Side-chain swaps in a nanobody against a DUF6265 protein

Target, a DUF6265 domain-containing protein from Cytophagales: MLKLSLSLLLVSLLAKTSFAQEQQQMTQKDFDSLHWILGQWERTNTRSGTSATESWRKVSNNRYEGIGVNTRGSDTTFVEHLRLEFKDQKIVYVADVRENATPIYFRIDEITKNGFISKNPDHDFPKVISYQLNANKMSAIISDGKDKKMAFEFVKRR

Starting nanobody, numbered sequentially rather than by an antibody scheme: EVQLVESGGGLVQAGGSLRLSCAASGSNISESIMRWYRQAPGKQRELVASINSRGTINYVDSVKGRFTISRDNAENTLYLQMNSLKPEDTAVYYCWDLYGFNPWDEYWGQGTQVTVSS

The two are predicted to dock like this:
């Protein structure tokens, strides 16, 4: 009786919690743990004739700003403005390009020791952007949350 | 791997029209930011037109009203309709694809020559 009642209650609680999606709340320490991204990063797996950099700086205790720059020879061919921003117990990764009227926001869903996963399920592609640090190397991976992935590899310059 | 193949260039008299095509593979252009660039001899490569994944279009002032960027998602092909062509439009035209709103990787075609005679 008691064991069966407890089992039915646990199943009911799991069903209710699986119906309501929980969002992890972030702290200032969570944001501070992203300090490894600060500095200059150079792409290592670009196609022939191109180069790319990503640079991050601290703007305030709750905001980092990044810039992605692609070049071909001596010509800058693409610029993207990025930020990581802590507000209201959330951390967002923001990407802003000239062709979009408004920036695209990805909410950080998970922070690991040396990485993060950010998501925007309403975006066509990518829906997921993740970064992972391994020593002085950084991998940025974009995906559709399914089987489509693209990986971008960097080494830190400074 | 994304590949872009331009076609439709050629020799045309001033005032004429050409339609450039850029067939894409390895990407889904409906999820891309795409651009047309051009490079005249001895000059820097310049932006001509762009279209984002939502269909928002921009043109450089020198081609507004004469050029039209469009895409056919079913054929995965980007177009540039060029009307009222001028000798100043003579250049190699390049297709550019930033697939999936991907800020770290861009793809270029090999280019197609457009020559406008006076």
């Amino acid at each position: 009786m008691l064991k069966l009642s407890l089992s039915l209650l646990l199943v009911s609680l799991l069903a209710k919690t699986s119906f309501a999606q929980e969002q992890q709340q972030m702290t200032q320490k969570d944001f501070d743990s992203l300090h490894w991204i600060l500095g200059q990063w150079e792409r290592t797996n670009t196609r022939s004739g191109t180069s790319a950099t990503e640079s991050w700086r601290k703007v305030s205790n709750n905001r980092y700003e990044g810039i992605g720059v692609n070049t071909r020879g001596s010509d800058t061919t693409f610029v993207e403005h990025l930020r990581l921003e802590f507000k209201d117990q959330k951390i967002v990764y923001v990407a802003d390009v000239r062709e979009n009227a408004t920036p695209i926001y990805f909410r950080i869903d998970e922070i690991t020791k040396n990485g993060f996963i950010s998501k925007n399920p309403d975006h066509d592609f990518p829906k997921v952007i993740s970064y992972q640090l391994n020593a002085n190397k950084m991998s940025a991976i974009i995906s559709d949350g399914k089987d489509k992935k693209m990986a971008f590899e960097f080494v830190k310059r400074r | 791997e994304v590949q872009l193949v331009e076609s439709g260039g050629g020799l045309v008299q001033a005032g004429g029209s050409l339609r450039l095509s850029c067939a894409a593979s390895g990407s889904n252009i409906s999820e891309s930011i795409m651009r047309w660039y051009r490079q005249a001899p001895g000059k820097q490569r310049e932006l001509v037109a762009s279209i984002n994944s939502r269909g928002t279009i921009n043109y450089v002032d020198s081609v507004k009203g004469r050029f039209t960027i469009s895409r056919d998602n079913a054929e995965n092909t980007l177009y540039l309709q060029m009307n009222s062509l001028k000798p100043e439009d003579t250049a190699v035209y390049y297709c550019w694809d930033l697939y999936g709103f991907n800020p770290w990787d861009e793809y270029w075609g090999q280019g197609t020559q457009v020559t406008v005679s006076s």

The site spanned target strands and nearby loops, mixing hydrophobic residues (F78, F125, M150, F152) with charged ones (R43, R47, E99, K148). The nanobody reached its hydrophobic surface mainly through CDR3, while CDR1 and CDR2 gathered around target E99. All structures and binding changes here were computed, not measured. Each design was compared with its parent, the best design up to that point.

The model suggested that E31A in CDR1 with N102Q in CDR3 left affinity about where it was. Alanine only grazed target F125, where glutamate had packed, and glutamine traded packing on target F152 for a hydrogen bond to target Y93. Neither swap was kept.

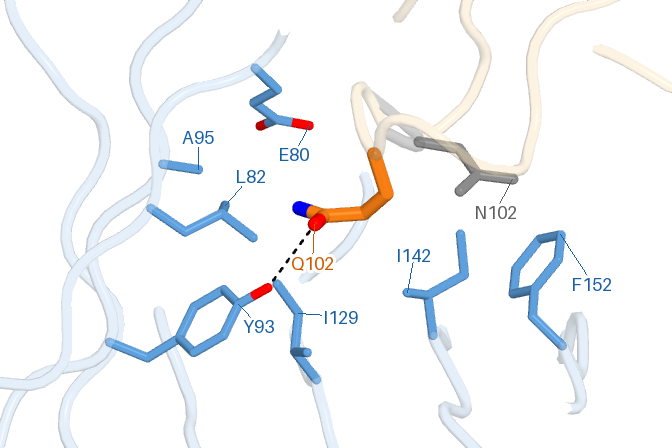
N102Q near target Y93 and F152, with the old side chain gray, the new one orange and target residues blue. Only one of the repeated predictions is pictured each time, with dashes for its possible hydrogen bonds; the text goes by what most predictions agree on, which may be fewer bonds.

R54F in CDR2 seemed to diminish predicted affinity, and the model could not place the variant reliably. The arginine had merely brushed target N100 and A101, so its contacts did not explain the decline.

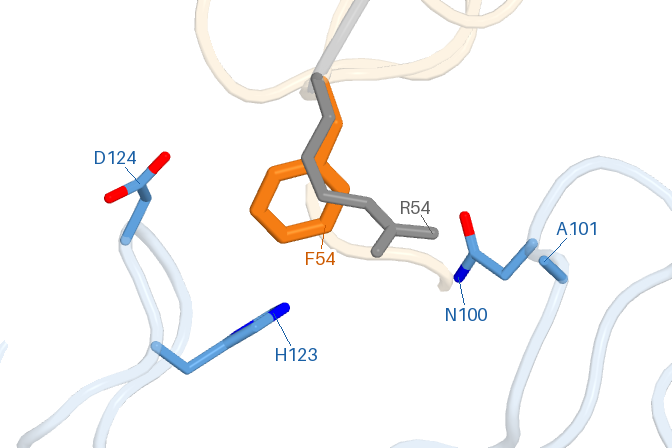
R54F overlaid on the parent's pose, near target N100 and A101.

Y99F in CDR3 was also computed to bind worse, with an uncertain pose. Tyrosine had rested against target F125, K148 and M150 and hydrogen-bonded to the lysine. Phenylalanine lacks the hydroxyl, which may have helped seat the ring in this version of the loop.

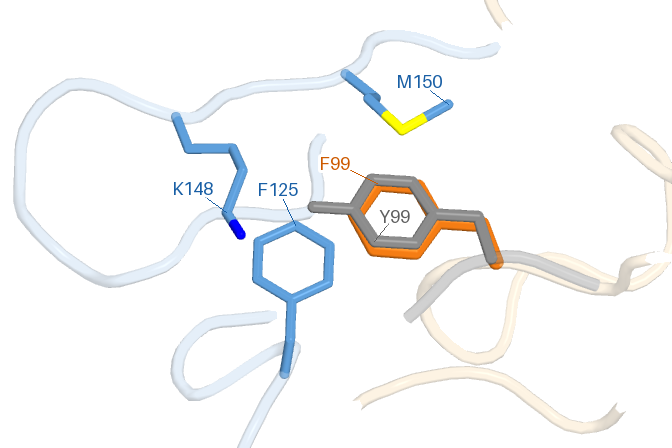
Y99F beside target F125, K148 and M150.

For P103I with D105R, both in CDR3, the predicted verdict was reduced binding, without a dependable structure. Proline had lain against target E80, and aspartate had formed a salt bridge with target R47. Putting arginine opposite arginine could cause repulsion, though the paired swaps could not be judged separately.

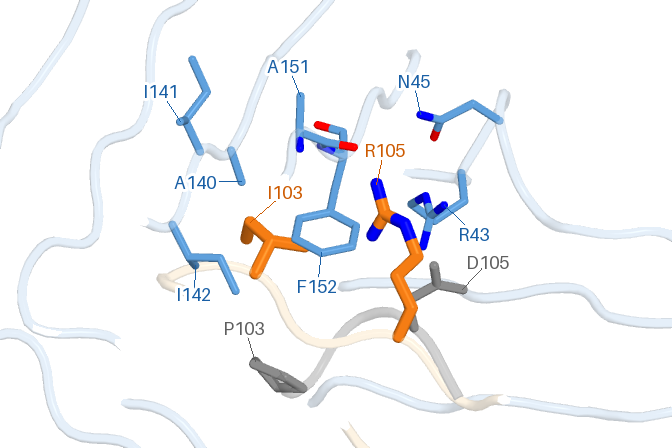
P103I and D105R overlaid on the parent's pose, near target R43, I142 and F152.

Relative to the parent, G100V with P103Y weakened the modelled association and left the pose unresolved. The glycine had made only glancing contact with target F125 and P126. Both swaps added bulk to CDR3, which may have disturbed its fit.

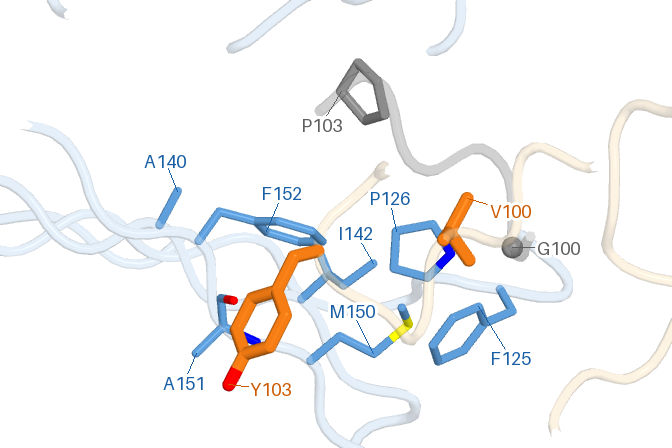
G100V and P103Y overlaid on the parent's pose, near target F125, P126 and M150.

When L98G and F101N were introduced in CDR3, predicted binding was impaired and no convincing complex emerged. Leucine had covered target F78, while phenylalanine had nestled among target A95, I104, H123 and P126. Both swaps removed hydrophobic surface, and either could have been responsible.

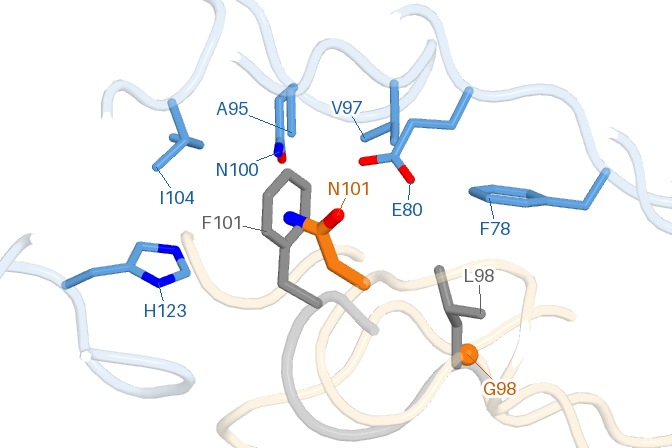
L98G and F101N overlaid on the parent's pose, near target F78, I104 and H123.

The model suggested that P103G raised affinity, and this design became the parent. Proline's packing on target E80 gave way to a hydrogen bond between the glycine backbone and target N70, although binder E106 lost its backbone bond to target R47. Glycine's flexibility probably let the loop settle more comfortably.

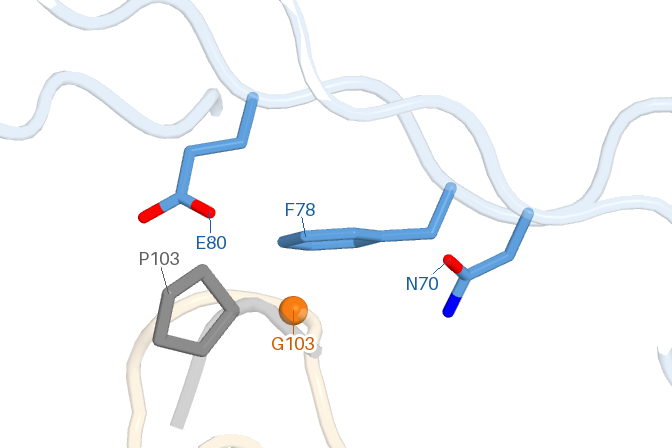
P103G near target N70, F78 and E80.

Y99F with G103N seemed to lower predicted affinity. Phenylalanine retained packing on target M150 and added K148. Asparagine lay against target M150 and F152, and the backbone bond to target N70 passed to binder W104, which lost its own to target R43. The loop had apparently rearranged, and the parent stood.

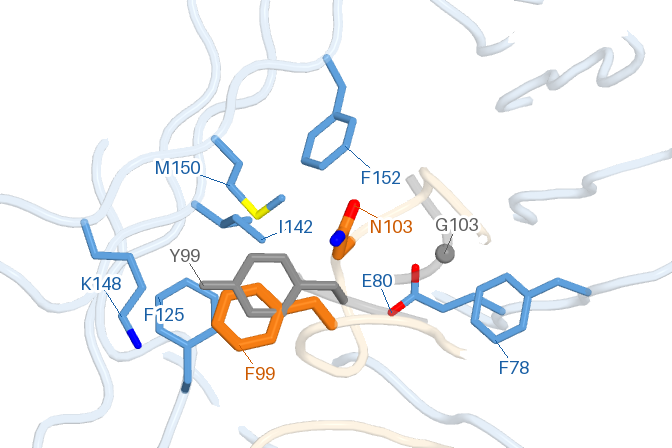
Y99F and G103N near target K148, M150 and F152.

E31Y with I33F in CDR1 came out far worse in the prediction, with no trustworthy pose. Glutamate had packed on target F125 and, in this parent, formed a salt bridge with target K148, while isoleucine had leaned on target E99. The larger rings may have crowded this edge of the site.

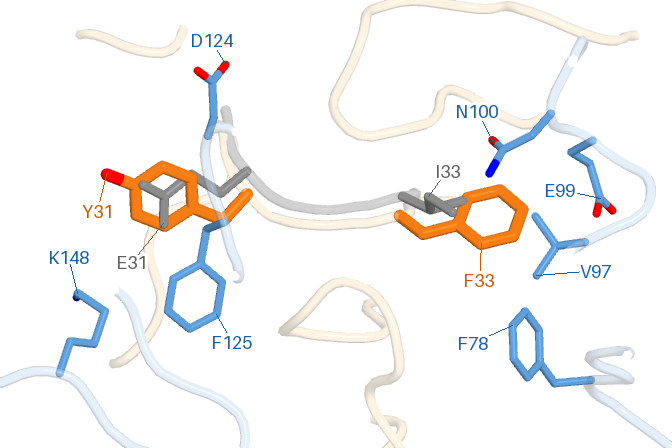
E31Y and I33F near target E99, F125 and K148.

The computed verdict on E106D in CDR3 was improved binding, and the swap was carried forward. Aspartate kept the hydrogen bond to target T77, added one to target N70 and restored the backbone bond to target R47. With the same charge on a shorter side chain, it appeared to fit these polar neighbors better.

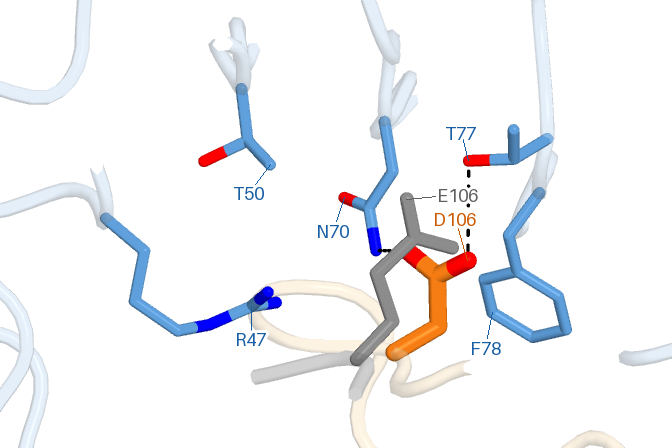
E106D among target R47, N70 and T77.

Relative to the parent, W104G in CDR3 did not appreciably alter the modelled association and was not adopted. Tryptophan had packed on target Y131, A140, I142, F152 and F154, with hydrogen bonds to target E54 and R43. Glycine offered a backbone bond to target N70, while binder Y99 and F101 picked up contacts. Those adjustments may have offset the loss, so a heavily packed residue need not be essential.

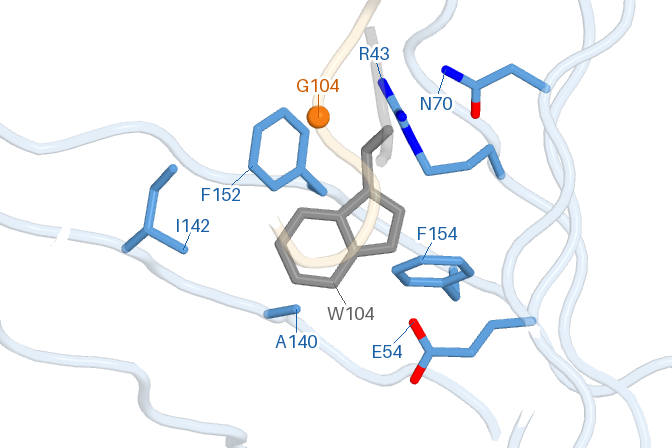
W104G near target N70, I142 and F152.

When G100T was introduced, predicted binding was impaired. Where glycine had skimmed target F125 and P126, threonine pressed against target I142, M150 and F152. The added contacts did not account for the result, though their changed location suggested a shifted loop.

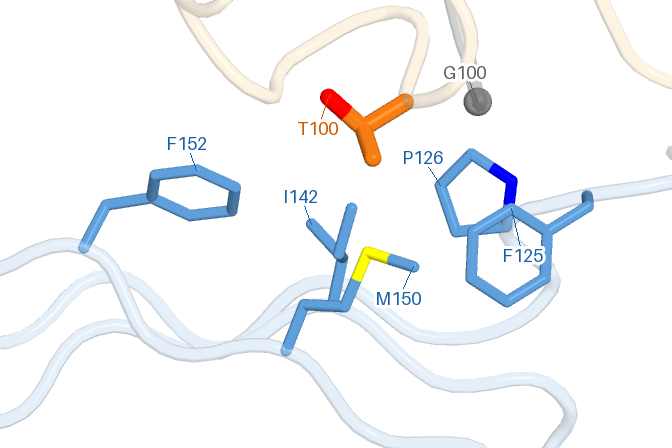
G100T near target F125, I142, M150 and F152.

The model suggested that F101E with W104G increased affinity, making this the next parent. Position 101 gave up packing on target A95, I104, F106 and P126, stayed against H123 and formed a backbone-to-backbone hydrogen bond with F125. G104 again bonded to target N70, and binder N102 gained hydrogen bonds to target E80 and H123. Since W104G alone had been neutral on the same parent, the gain pointed to F101E, at least alongside that glycine.

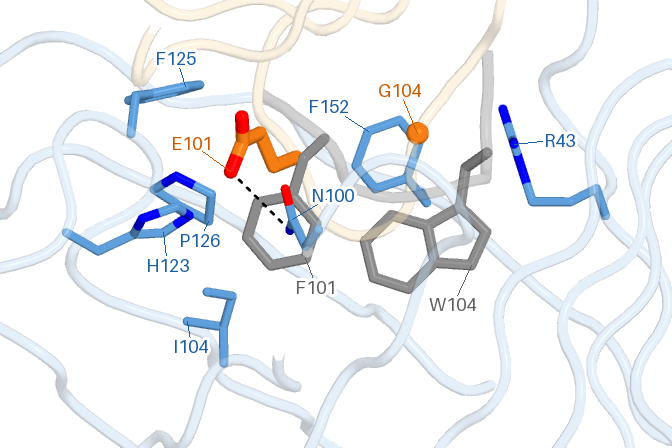
F101E and W104G near target R43, H123, F125 and F152.

D105N with Y107W in CDR3 seemed to reduce predicted affinity. Aspartate's salt bridges to target R43 and R47 dwindled to a hydrogen bond with R43. Tryptophan still lay against R47 but lacked tyrosine's hydrogen bond to it. The loss of charge beside these arginines was a plausible cause, though not an isolated one.

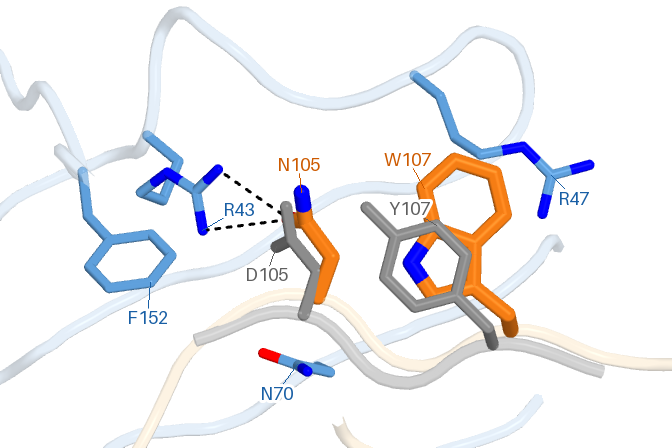
D105N and Y107W beside target R43 and R47.

Y99A with G100T was computed to bind better and replaced the parent. Alanine gave up tyrosine's hydrogen bond to target K148 and most of its contact with F125 and M150. Threonine now packed on target F125, and binder E101 gained hydrogen bonds to target N100 and the D124 backbone. G100T alone had scored worse in an earlier parent, so removing the neighboring ring may have made room for it, although positions 101 and 104 had also changed since then.

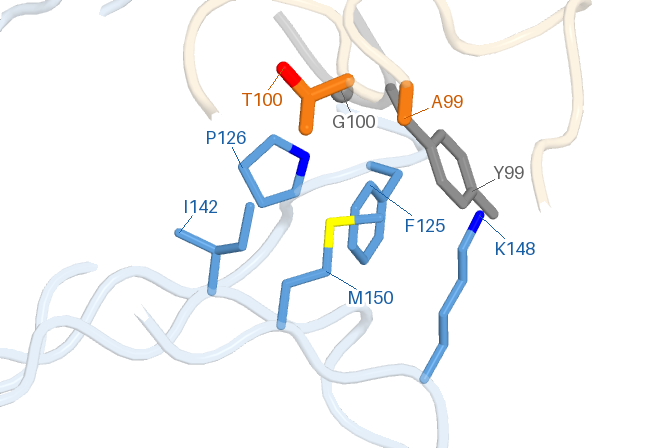
Y99A and G100T near target F125, K148 and M150.

For R35Q in CDR1 with S50D in CDR2, the predicted verdict was greatly reduced binding, and the model found no settled arrangement. Arginine had formed a salt bridge with target E99 and a hydrogen bond to the target T77 backbone, while serine had sat against E99. Together the swaps removed a positive charge and added a negative one beside that glutamate, probably turning attraction into repulsion.

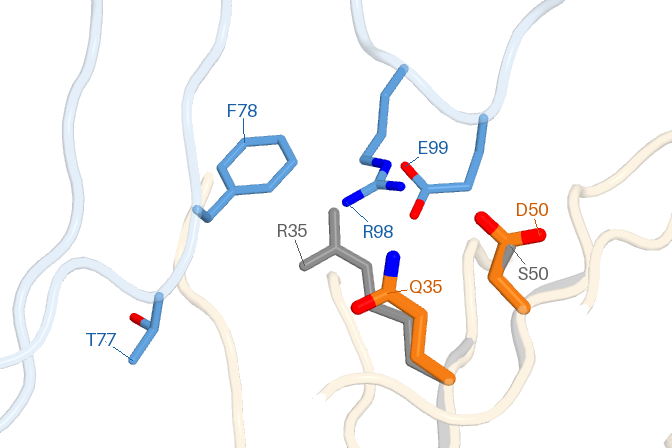
R35Q and S50D overlaid on the parent's pose, near target T77, R98 and E99.

Relative to the parent, E31L with Y107H weakened the modelled association. Leucine kept the packing on target D124 and F125 but lost the salt bridge to target K148. Histidine stayed against target R47 and added a hydrogen bond. Elsewhere, binder R45 lost its salt bridge to target D75, leaving no single clear cause.

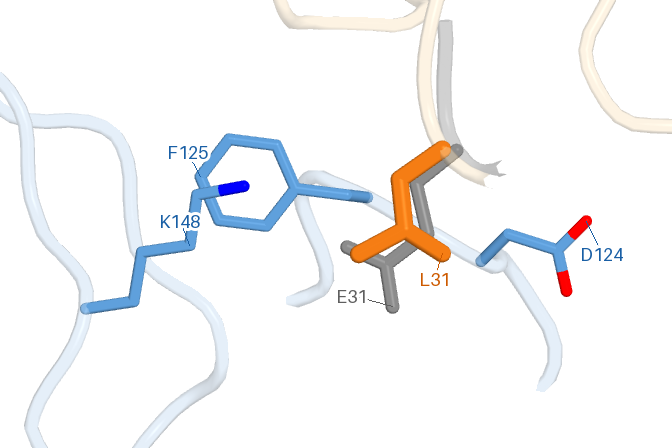
E31L beside target D124, F125 and K148.

The best design carried Y99A, G100T, F101E, P103G, W104G and E106D, all in CDR3. It had a confidently modelled interface and was predicted to bind far better than the start.

Final nanobody: EVQLVESGGGLVQAGGSLRLSCAASGSNISESIMRWYRQAPGKQRELVASINSRGTINYVDSVKGRFTISRDNAENTLYLQMNSLKPEDTAVYYCWDLATENGGDDYWGQGTQVTVSS

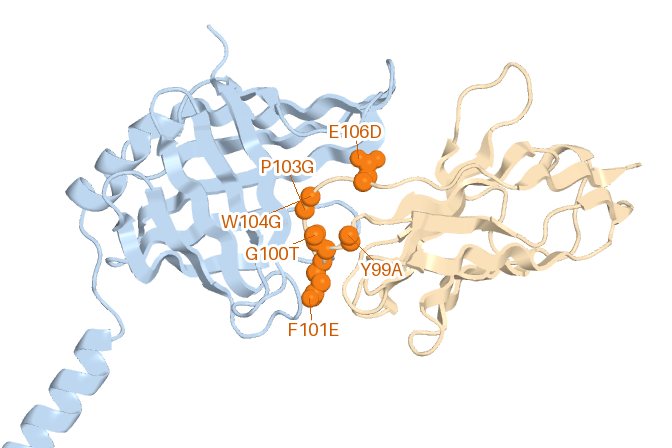
The final complex, with the target pale blue, the binder pale orange and side chains that differ from the start as orange spheres.

The predictions favored a CDR3 with fewer bulky rings and a well-placed backbone. That meant glycine at binder 103 and 104 near target N70, glutamate at 101 along the target H123 to F125 loop, and alanine at 99 paired with threonine at 100 against target F125. The short acid at binder 106 suited target N70 and T77, and binder N102 bonded to target E80.

The favored design also retained complementary charges, with binder R35 facing target E99, D105 facing target R43 and R47, and E31 facing target K148. Hydrophobic binder W96 and L98 covered target F78, and binder Y107 lay against target R47. Support for these retained residues came from contacts and paired swaps, so it was less direct. The predictions argued against acid beside target E99, loss of acid beside the target's R43 and R47, rings at binder 31 and 33 together, and larger residues at 103, all tested only in pairs. Extra packing alone was a poor guide to predicted affinity.